# A nanobody against a bacterial HIT family protein

The target is a bacterial HIT family protein: MKTFGNFDPRSIVAEDDLFTLIWDKYPVSPGHLLIVVKRPVARFQELTDNERSRLMHWMAWSTDHLYSTLQPKPDGINFGLNDGEAAGQTVGQLHFHMIPRYRGDAPDPRGGVRFVLPERARYW

The starting nanobody, numbered sequentially along its chain: QVKLEESGGGLVQAGGSLRLSCAASGRTSILSLMGWFRQTPGKERELVAAIIGPYDTTHYADSVKGRFTISRDNAKSTVYLQMNSLKPEDTAVYYCAAREFFLPDLYWGPGTQVTVSS

Predicted starting complex, target first:
């Protein structure tokens, strides 16, 4: 399984015993954050109940800090996980994306995560 | 604002020990990283050891693993570097450093000299 390997501590935003939070190496937007599980597991169903609970905590914590710390302040956040190759998972070690959004960063932001299938995303 | 002040540097014989301290003052609750870097003349500062918040996970450079230990006090305002089994190549200016969550820039202390004689 392809993993993130060892992180440079300077790239670590925060961490605990279960997860490491890092800036994405290839950010989609300013502040693009990854919440990476420390165990070498690939799929969401492999997470323990404790890991799933902690992931939710990190999502909440990160949301608060992204809105309170970044300048300019984000106007929204897309949350996502690519679970499996069919969903675009390329690094096998499970990692959750938080992608800050800024007014004007796309010509039409409607649909959001629906655009994982662009031919079917519009409902308008 | 955060201010960092180091202490504990000095001259020591190879094989000896020193303990560095770094006291942080100001808004220390927002710090994601506190740690130690070192620099020799003509070279870039290199990471020696760090504590990453909020749960104090420790990290070490390969060159110091097993010899150096980083720790933080209960109030999380002071970090320590216990340096054992010192070698002449550990000679450097040691800088305390800190970084806020989600911001890239480091705060730096003024530095303290460590000299290990053979």
């Amino acid at each position: 399984m392809k993993t993130f390997g060892n992180f440079d501590p300077r790239s670590i935003v925060a961490e605990d015993d279960l997860f490491t939070l890092i800036w994405d190496k290839y950010p989609v937007s300013p502040g693009h954050l990854l919440i990476v599980v420390k165990r070498p597991v690939a799929r969401f169903q492999e997470l323990t109940d404790n890991e799933r609970s902690r992931l939710m905590h990190w999502m909440a914590w990160s949301t608060d800090h992204l809105y309170s710390t970044l300048q300019p302040k984000p106007d929204g956040i897309n949350f996502g996980l690519n679970d499996g190759e069919a969903a675009g998972q390329t690094v096998g070690q499970l990692h959750f994306h938080m992608i800050p959004r800024y007014r004007g960063d796309a010509p039409d932001p409607r649909g959001g995560v629906r655009f994982v299938l662009p031919e079917r995303a519009r409902y308008w | 604002q955060v201010k960092l002040e180091e202490s504990g540097g000095g001259l020591v014989q190879a094989g000896g020990s020193l303990r560095l301290s770094c006291a942080a003052s100001g808004r220390t609750s927002i710090l994601s990283l506190m740690g130690w870097f070192r620099q020799t003349p003509g070279k870039e500062r290199e990471l020696v050891a760090a504590i990453i918040g909020p749960y104090d996970t420790t990290h070490y450079a390969d060159s110091v693993k097993g010899r150096f230990t980083i720790s933080r006090d209960n109030a999380k305002s002071t970090v320590y570097l216990q340096m054992n089994s010192l070698k002449p190549e550990d000679t450097a200016v040691y800088y305390c450093a800190a970084r806020e969550f989600f911001l890239p820039d480091l705060y730096w202390g003024p530095g303290t000299q460590v000299t290990v004689s053979s």

All structures here are modeled, and every effect on binding is a prediction rather than a measurement.

## CDR3 and the target's helical face

The first mutant is F102N. The binder's F102, in CDR3, lies against a largely hydrophobic patch of the target: V13, W23, L33 and the helical residues W61, H65, L66 and T69. The predicted effect on binding is strongly unfavorable, so the starting design remains the template, the best design so far. No reliable pose emerges, probably because a small polar amide cannot replace the ring's nonpolar surface.

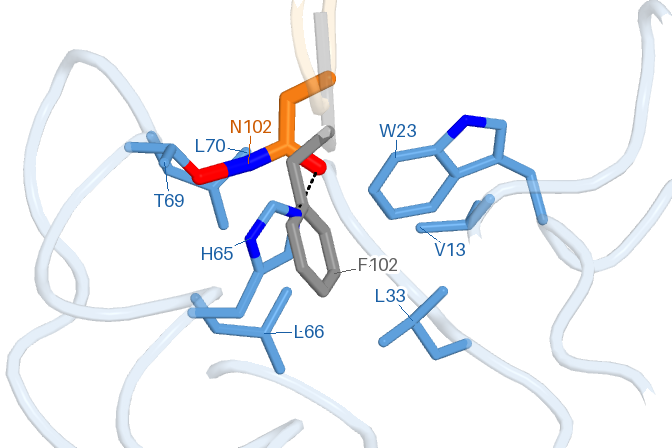
F102N with target V13, W23 and L66, showing the old side chain in gray, the new in orange and target residues in blue. Each close-up shows one of several predicted models, with close polar atoms joined by dashes; the text counts only contacts that most of the models share.

F102T puts threonine in place of the same ring. Compared with the template, it is predicted to reduce affinity. T102 only grazes target W23 and L70, and new contacts from binder I52 to target P9 and binder F101 to target H65 evidently cannot compensate.

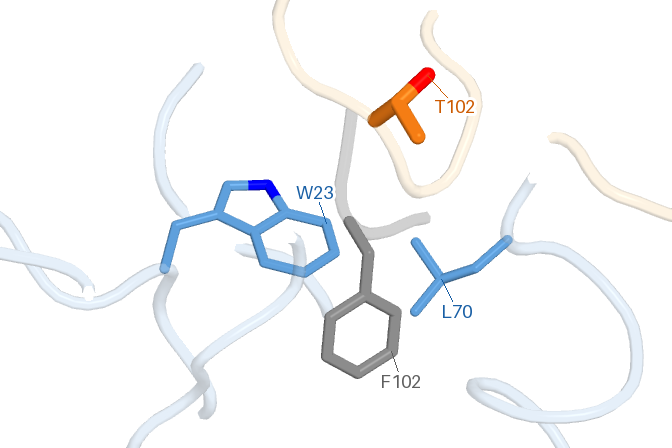
F102T near target W23 and L70, with the old binder laid onto the new pose.

The next mutant pairs F102I with G53R in CDR2, where the glycine makes a backbone-to-backbone hydrogen bond with target E15. Benchmarked against the template, it ranks far lower for predicted binding and has no dependable pose. Arginine could crowd that close backbone approach, or isoleucine could fit the patch poorly; the pair cannot tell us which.

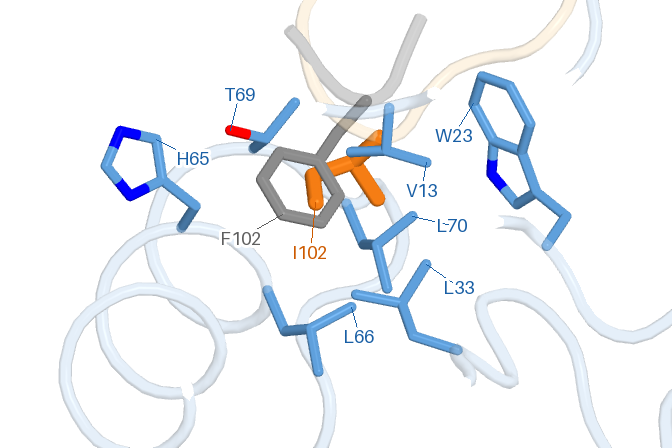
F102I with target V13, L33 and L66.

## CDR2's acidic neighbors, CDR3 and CDR1

T57I changes a CDR2 residue resting against target E15. The model shows an improvement, and this becomes the template. I57 keeps E15 and also reaches D16. Even acidic residues have nonpolar carbons, which isoleucine probably covers better than threonine does.

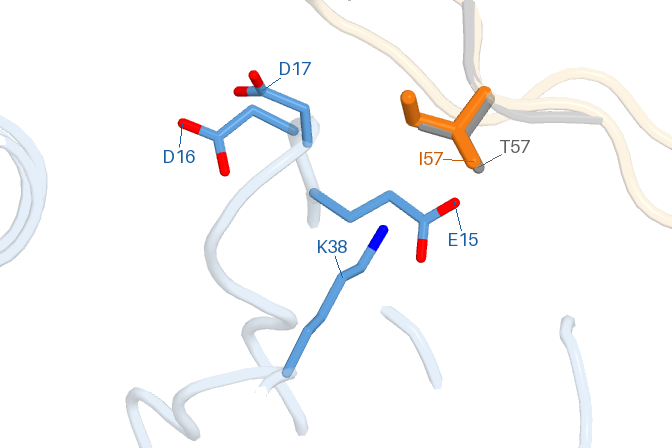
T57I beside target E15 and D16.

F102A removes the CDR3 ring, which in this template touches target V13, L33, W61, S62, H65, L66 and T69. In silico, affinity declines. A102 retains only T69, and although binder F101 picks up target H65, a methyl group presumably leaves too much of the patch uncovered.

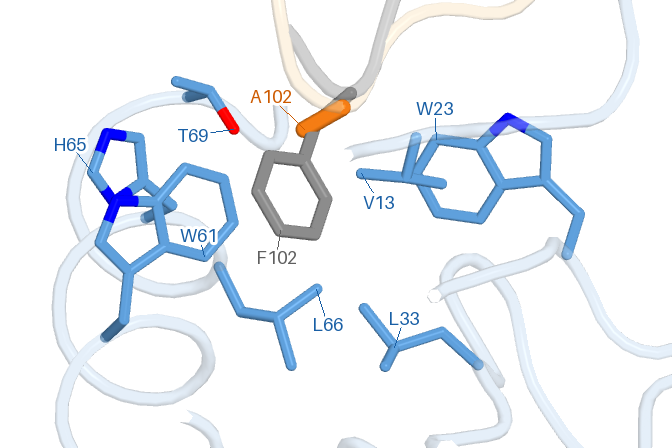
F102A with target V13, W61, L66 and T69.

S32G trims a CDR1 serine that just brushes target V13. The binder's predicted hold is stronger, and the mutation is carried forward. G32 makes no persistent contact with the target, so contacts do not explain the gain.

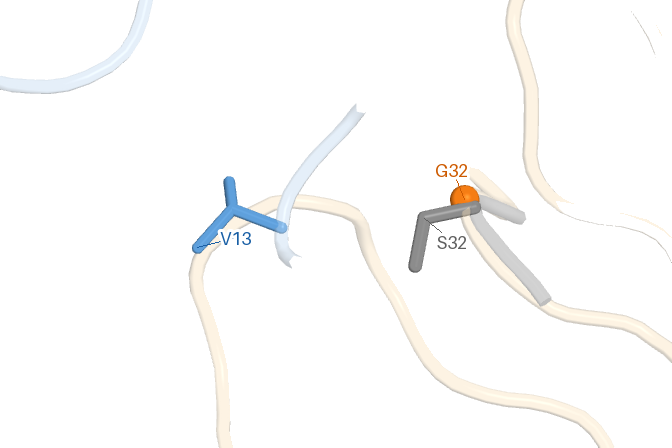
S32G near target V13.

Y55F and I57T come together in CDR2, where Y55 leans on target D16 and W58, and I57 on E15 and D16. Their computed effect on binding is unfavorable. F55 keeps only D16, and T57 only E15. Undoing the earlier gain at position 57 may be explanation enough, though losing W58 could contribute.

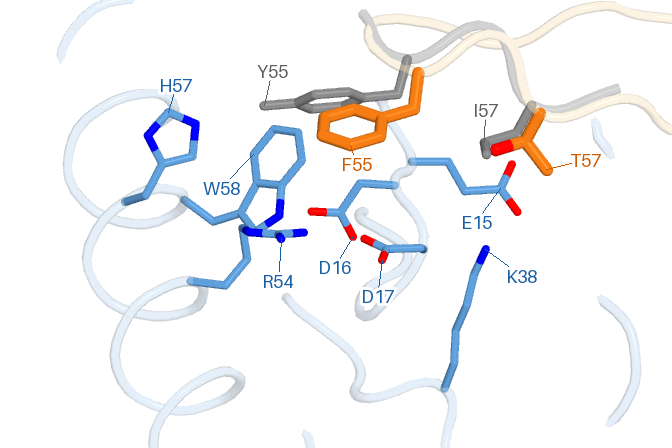
Y55F and I57T with target E15, D16 and W58.

## CDR1 at P9 and R10, and the neighboring loops

L33D replaces the binder's own L33, a CDR1 residue in light contact with target P9 and R10. It is predicted to reduce affinity sharply, and the model cannot place the binder reliably. A nearby arginine might seem to invite an acid, but the cost of partly burying a charge probably outweighs any attraction.

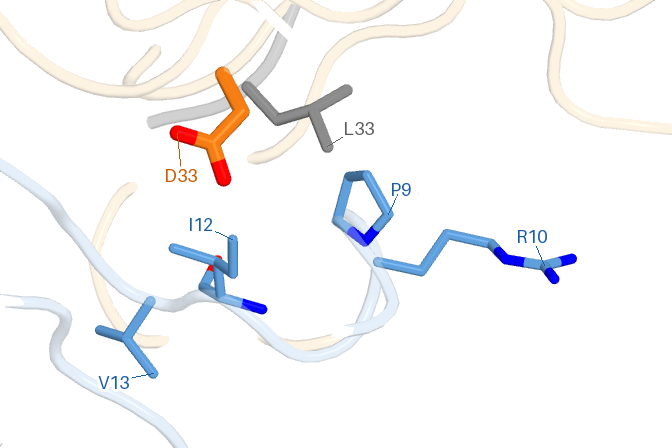
L33D near target P9 and R10, with the mutant laid onto the earlier design's pose.

L33F enlarges that same leucine, while F102L shrinks the ring covering the hydrophobic patch. The double mutant ranks higher for predicted binding and becomes the template. F33 now sits firmly against target P9 and R10, and binder I52 gains P9. L102 gives up target W23, W61 and S62 but holds V13, L33, H65, L66 and T69. Better packing around P9 is a plausible reason, though neither mutation is tested alone.

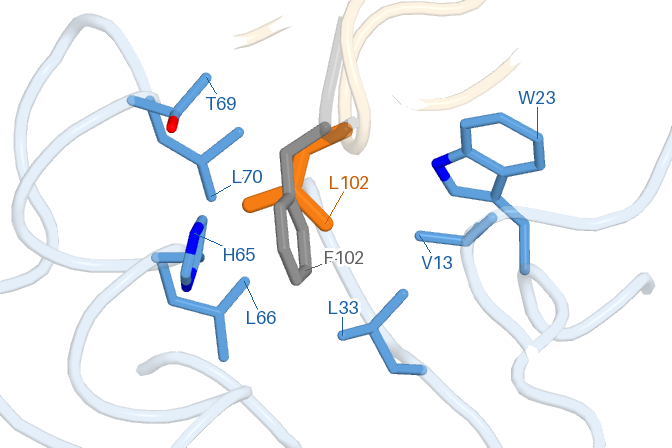
F102L with target V13, L33, H65, L66 and T69.

L102T substitutes threonine for the leucine holding those patch residues. The computed result is a large regression. T102 touches target H65 and hydrogen-bonds to T69, but loses V13, L33 and L66, while binder L103 loses T69. The hydrogen bond seems a poor exchange for hydrophobic burial.

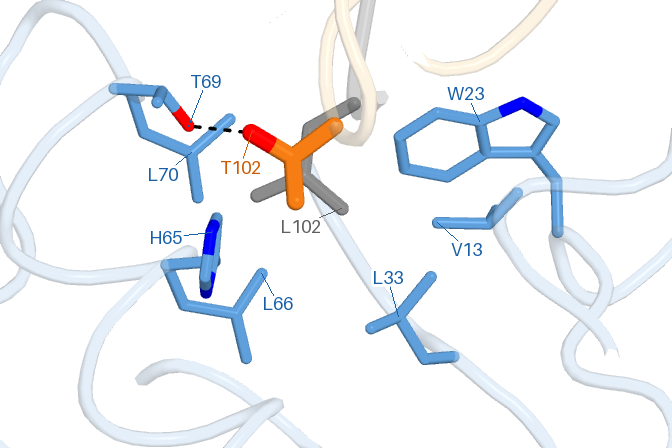
L102T with target V13, L33, H65, L66 and T69.

I57P alters the CDR2 isoleucine lying against target E15 and D16. Modeled affinity falls steeply, and no convincing pose is found. Proline restricts the backbone and removes its amide hydrogen, which may distort the loop that pairs with E15.

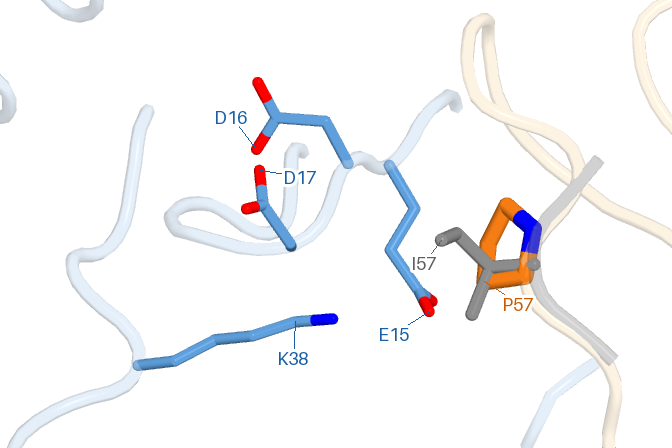
I57P near target E15 and D16, with the mutant laid onto the earlier design's pose.

F33Y and R99Y introduce tyrosines into CDR1 and CDR3. F33 contacts target P9 and R10, while R99 hydrogen-bonds to the backbone of target R10 and I12 and rests against W23. The predicted hold is much weaker, with no trustworthy pose. Losing arginine's hydrogen bonds is a likely cause, but the added hydroxyl at position 33 cannot be excluded.

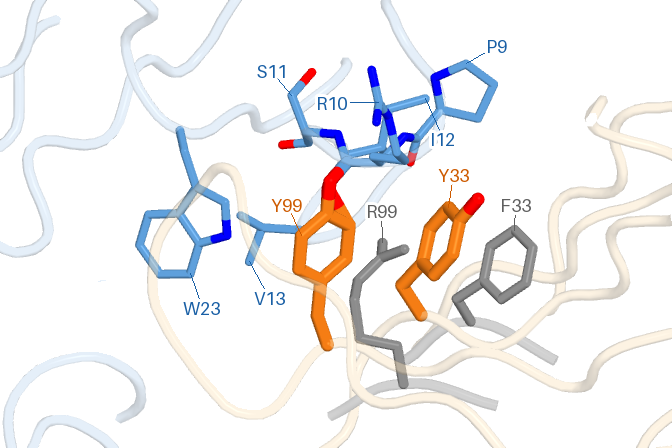
R99Y and F33Y with target P9, R10, I12 and W23.

## The CDR2 and CDR3 surfaces

Y55V removes the CDR2 ring touching target D16 and W58, and L106F enlarges a CDR3 residue with no lasting target contact. The predicted effect is favorable, and both mutations join the template. V55 keeps only D16, F106 skims target R10, and binder F33 loses R10. These contacts offer no clear reason for the gain, and neither mutation can take the credit alone.

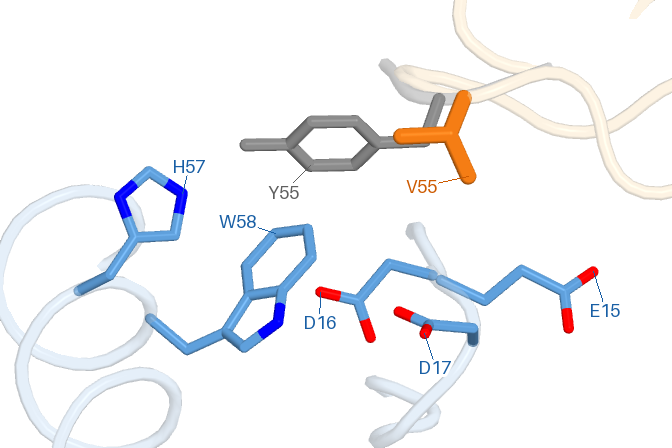
Y55V with target D16 and W58.

I57Y replaces an isoleucine that, in this template, touches only target E15. The mutation is predicted to reduce affinity greatly. Yet Y57 reaches E15, D16 and D17, so more contact need not mean better binding. The ring may be too bulky here, or may strip water from the acids without compensation.

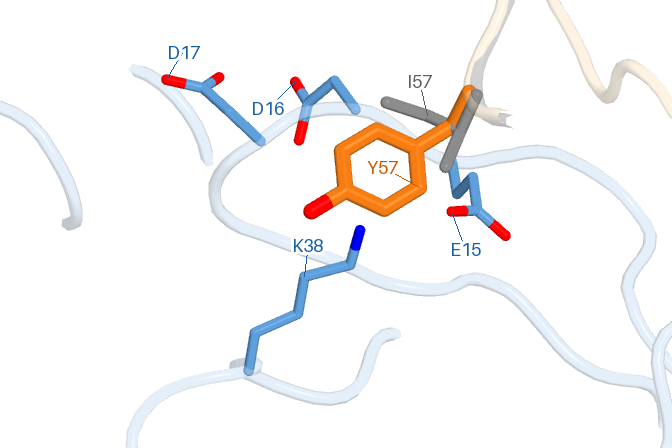
I57Y beside target E15, D16 and D17.

R99V changes only the CDR3 arginine that bonds to the backbone of target R10 and I12 and lies against W23. The mutant ranks far lower for predicted binding, and its pose is unresolved. Valine has neither the reach nor the side-chain hydrogen-bond donors of arginine, a loss that could also account for the tyrosine pair's result.

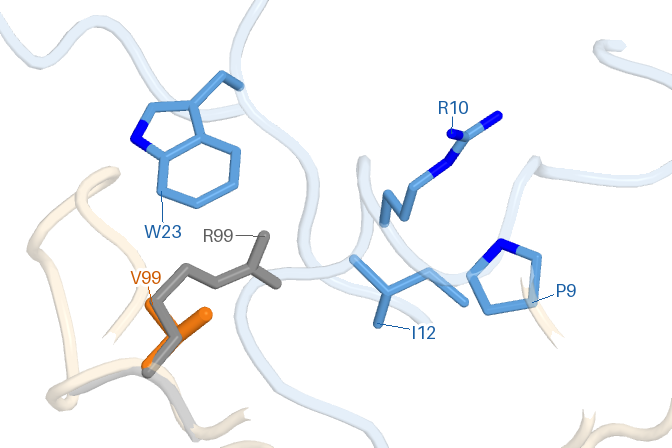
R99V near target R10, I12 and W23, with the mutant laid onto the earlier design's pose.

F101Y and L102M modify adjacent CDR3 residues: F101 touches target A14 and W61, and L102 touches target V13, L33, H65, L66 and T69. The model shows essentially no change, so the template stays. Y101 adds H65, while M102 trades L33 for W61. Both substitutions probably preserve enough nonpolar surface to cover the patch.

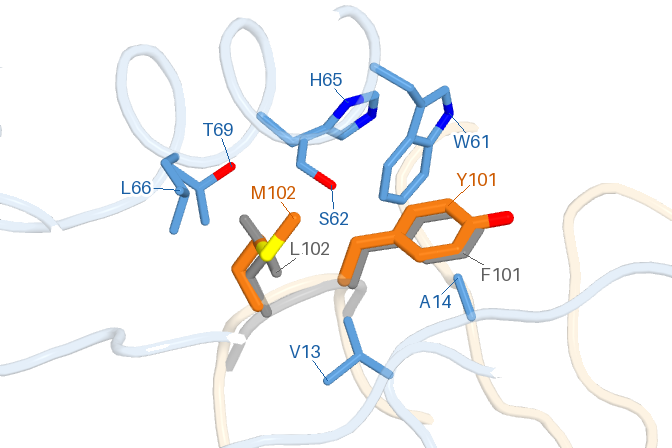
L102M and F101Y with target V13, A14, W61 and H65.

F33P and L102W change the CDR1 ring resting on target P9 and the CDR3 leucine in the hydrophobic patch. In silico, affinity drops far below the template's, and no credible pose remains. Proline could deform CDR1, tryptophan could overfill its site, or both.

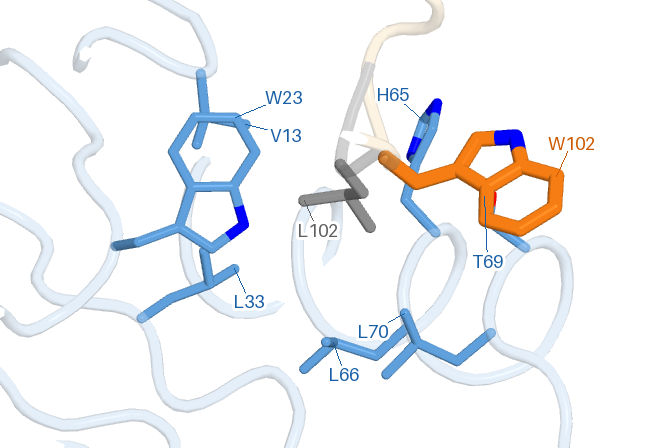
L102W near target V13, L33 and L66, with the mutant laid onto the earlier design's pose.

## The whole interface

The best design carries S32G, L33F, Y55V, T57I, F102L and L106F. Its predicted binding is far better than the starting design's, and its interface is modeled with confidence.

Its sequence is: QVKLEESGGGLVQAGGSLRLSCAASGRTSILGFMGWFRQTPGKERELVAAIIGPVDITHYADSVKGRFTISRDNAKSTVYLQMNSLKPEDTAVYYCAAREFLLPDFYWGPGTQVTVSS

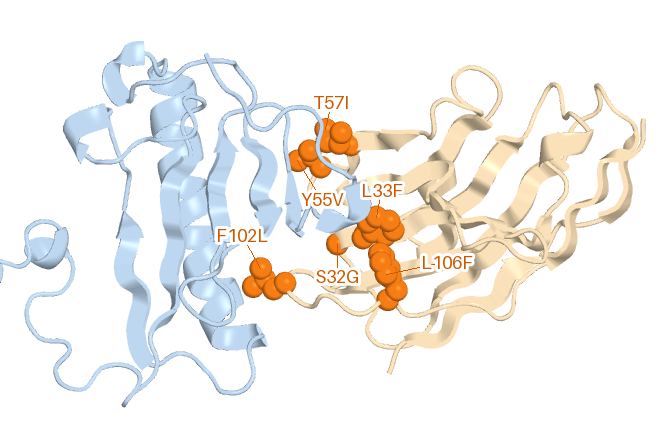
The final complex, with the target in pale blue, the binder in pale orange and side chains that differ from the start as orange spheres.

The predictions favor a substantial hydrophobic side chain at binder position 102, covering target V13, H65, L66 and T69. Phenylalanine, leucine and methionine all appear in well-ranked designs, whereas alanine, threonine and asparagine fare worse. Isoleucine and tryptophan appear only in paired mutants and remain uncertain. Beside it, an aromatic residue at 101 meets target A14 and W61.

They also favor keeping R99 for its hydrogen bonds to the target backbone at R10 and I12. In CDR2, G53 and H59 hydrogen-bond to target E15, and isoleucine at 57 is preferred to threonine and especially to proline or tyrosine. Position 55 needs no ring, at least alongside F106.

In CDR1, the models prefer glycine to serine at 32, and a nonpolar residue at 33 against target P9. They disfavor aspartate at 33, small or polar replacements at 102, and losing the arginine at 99.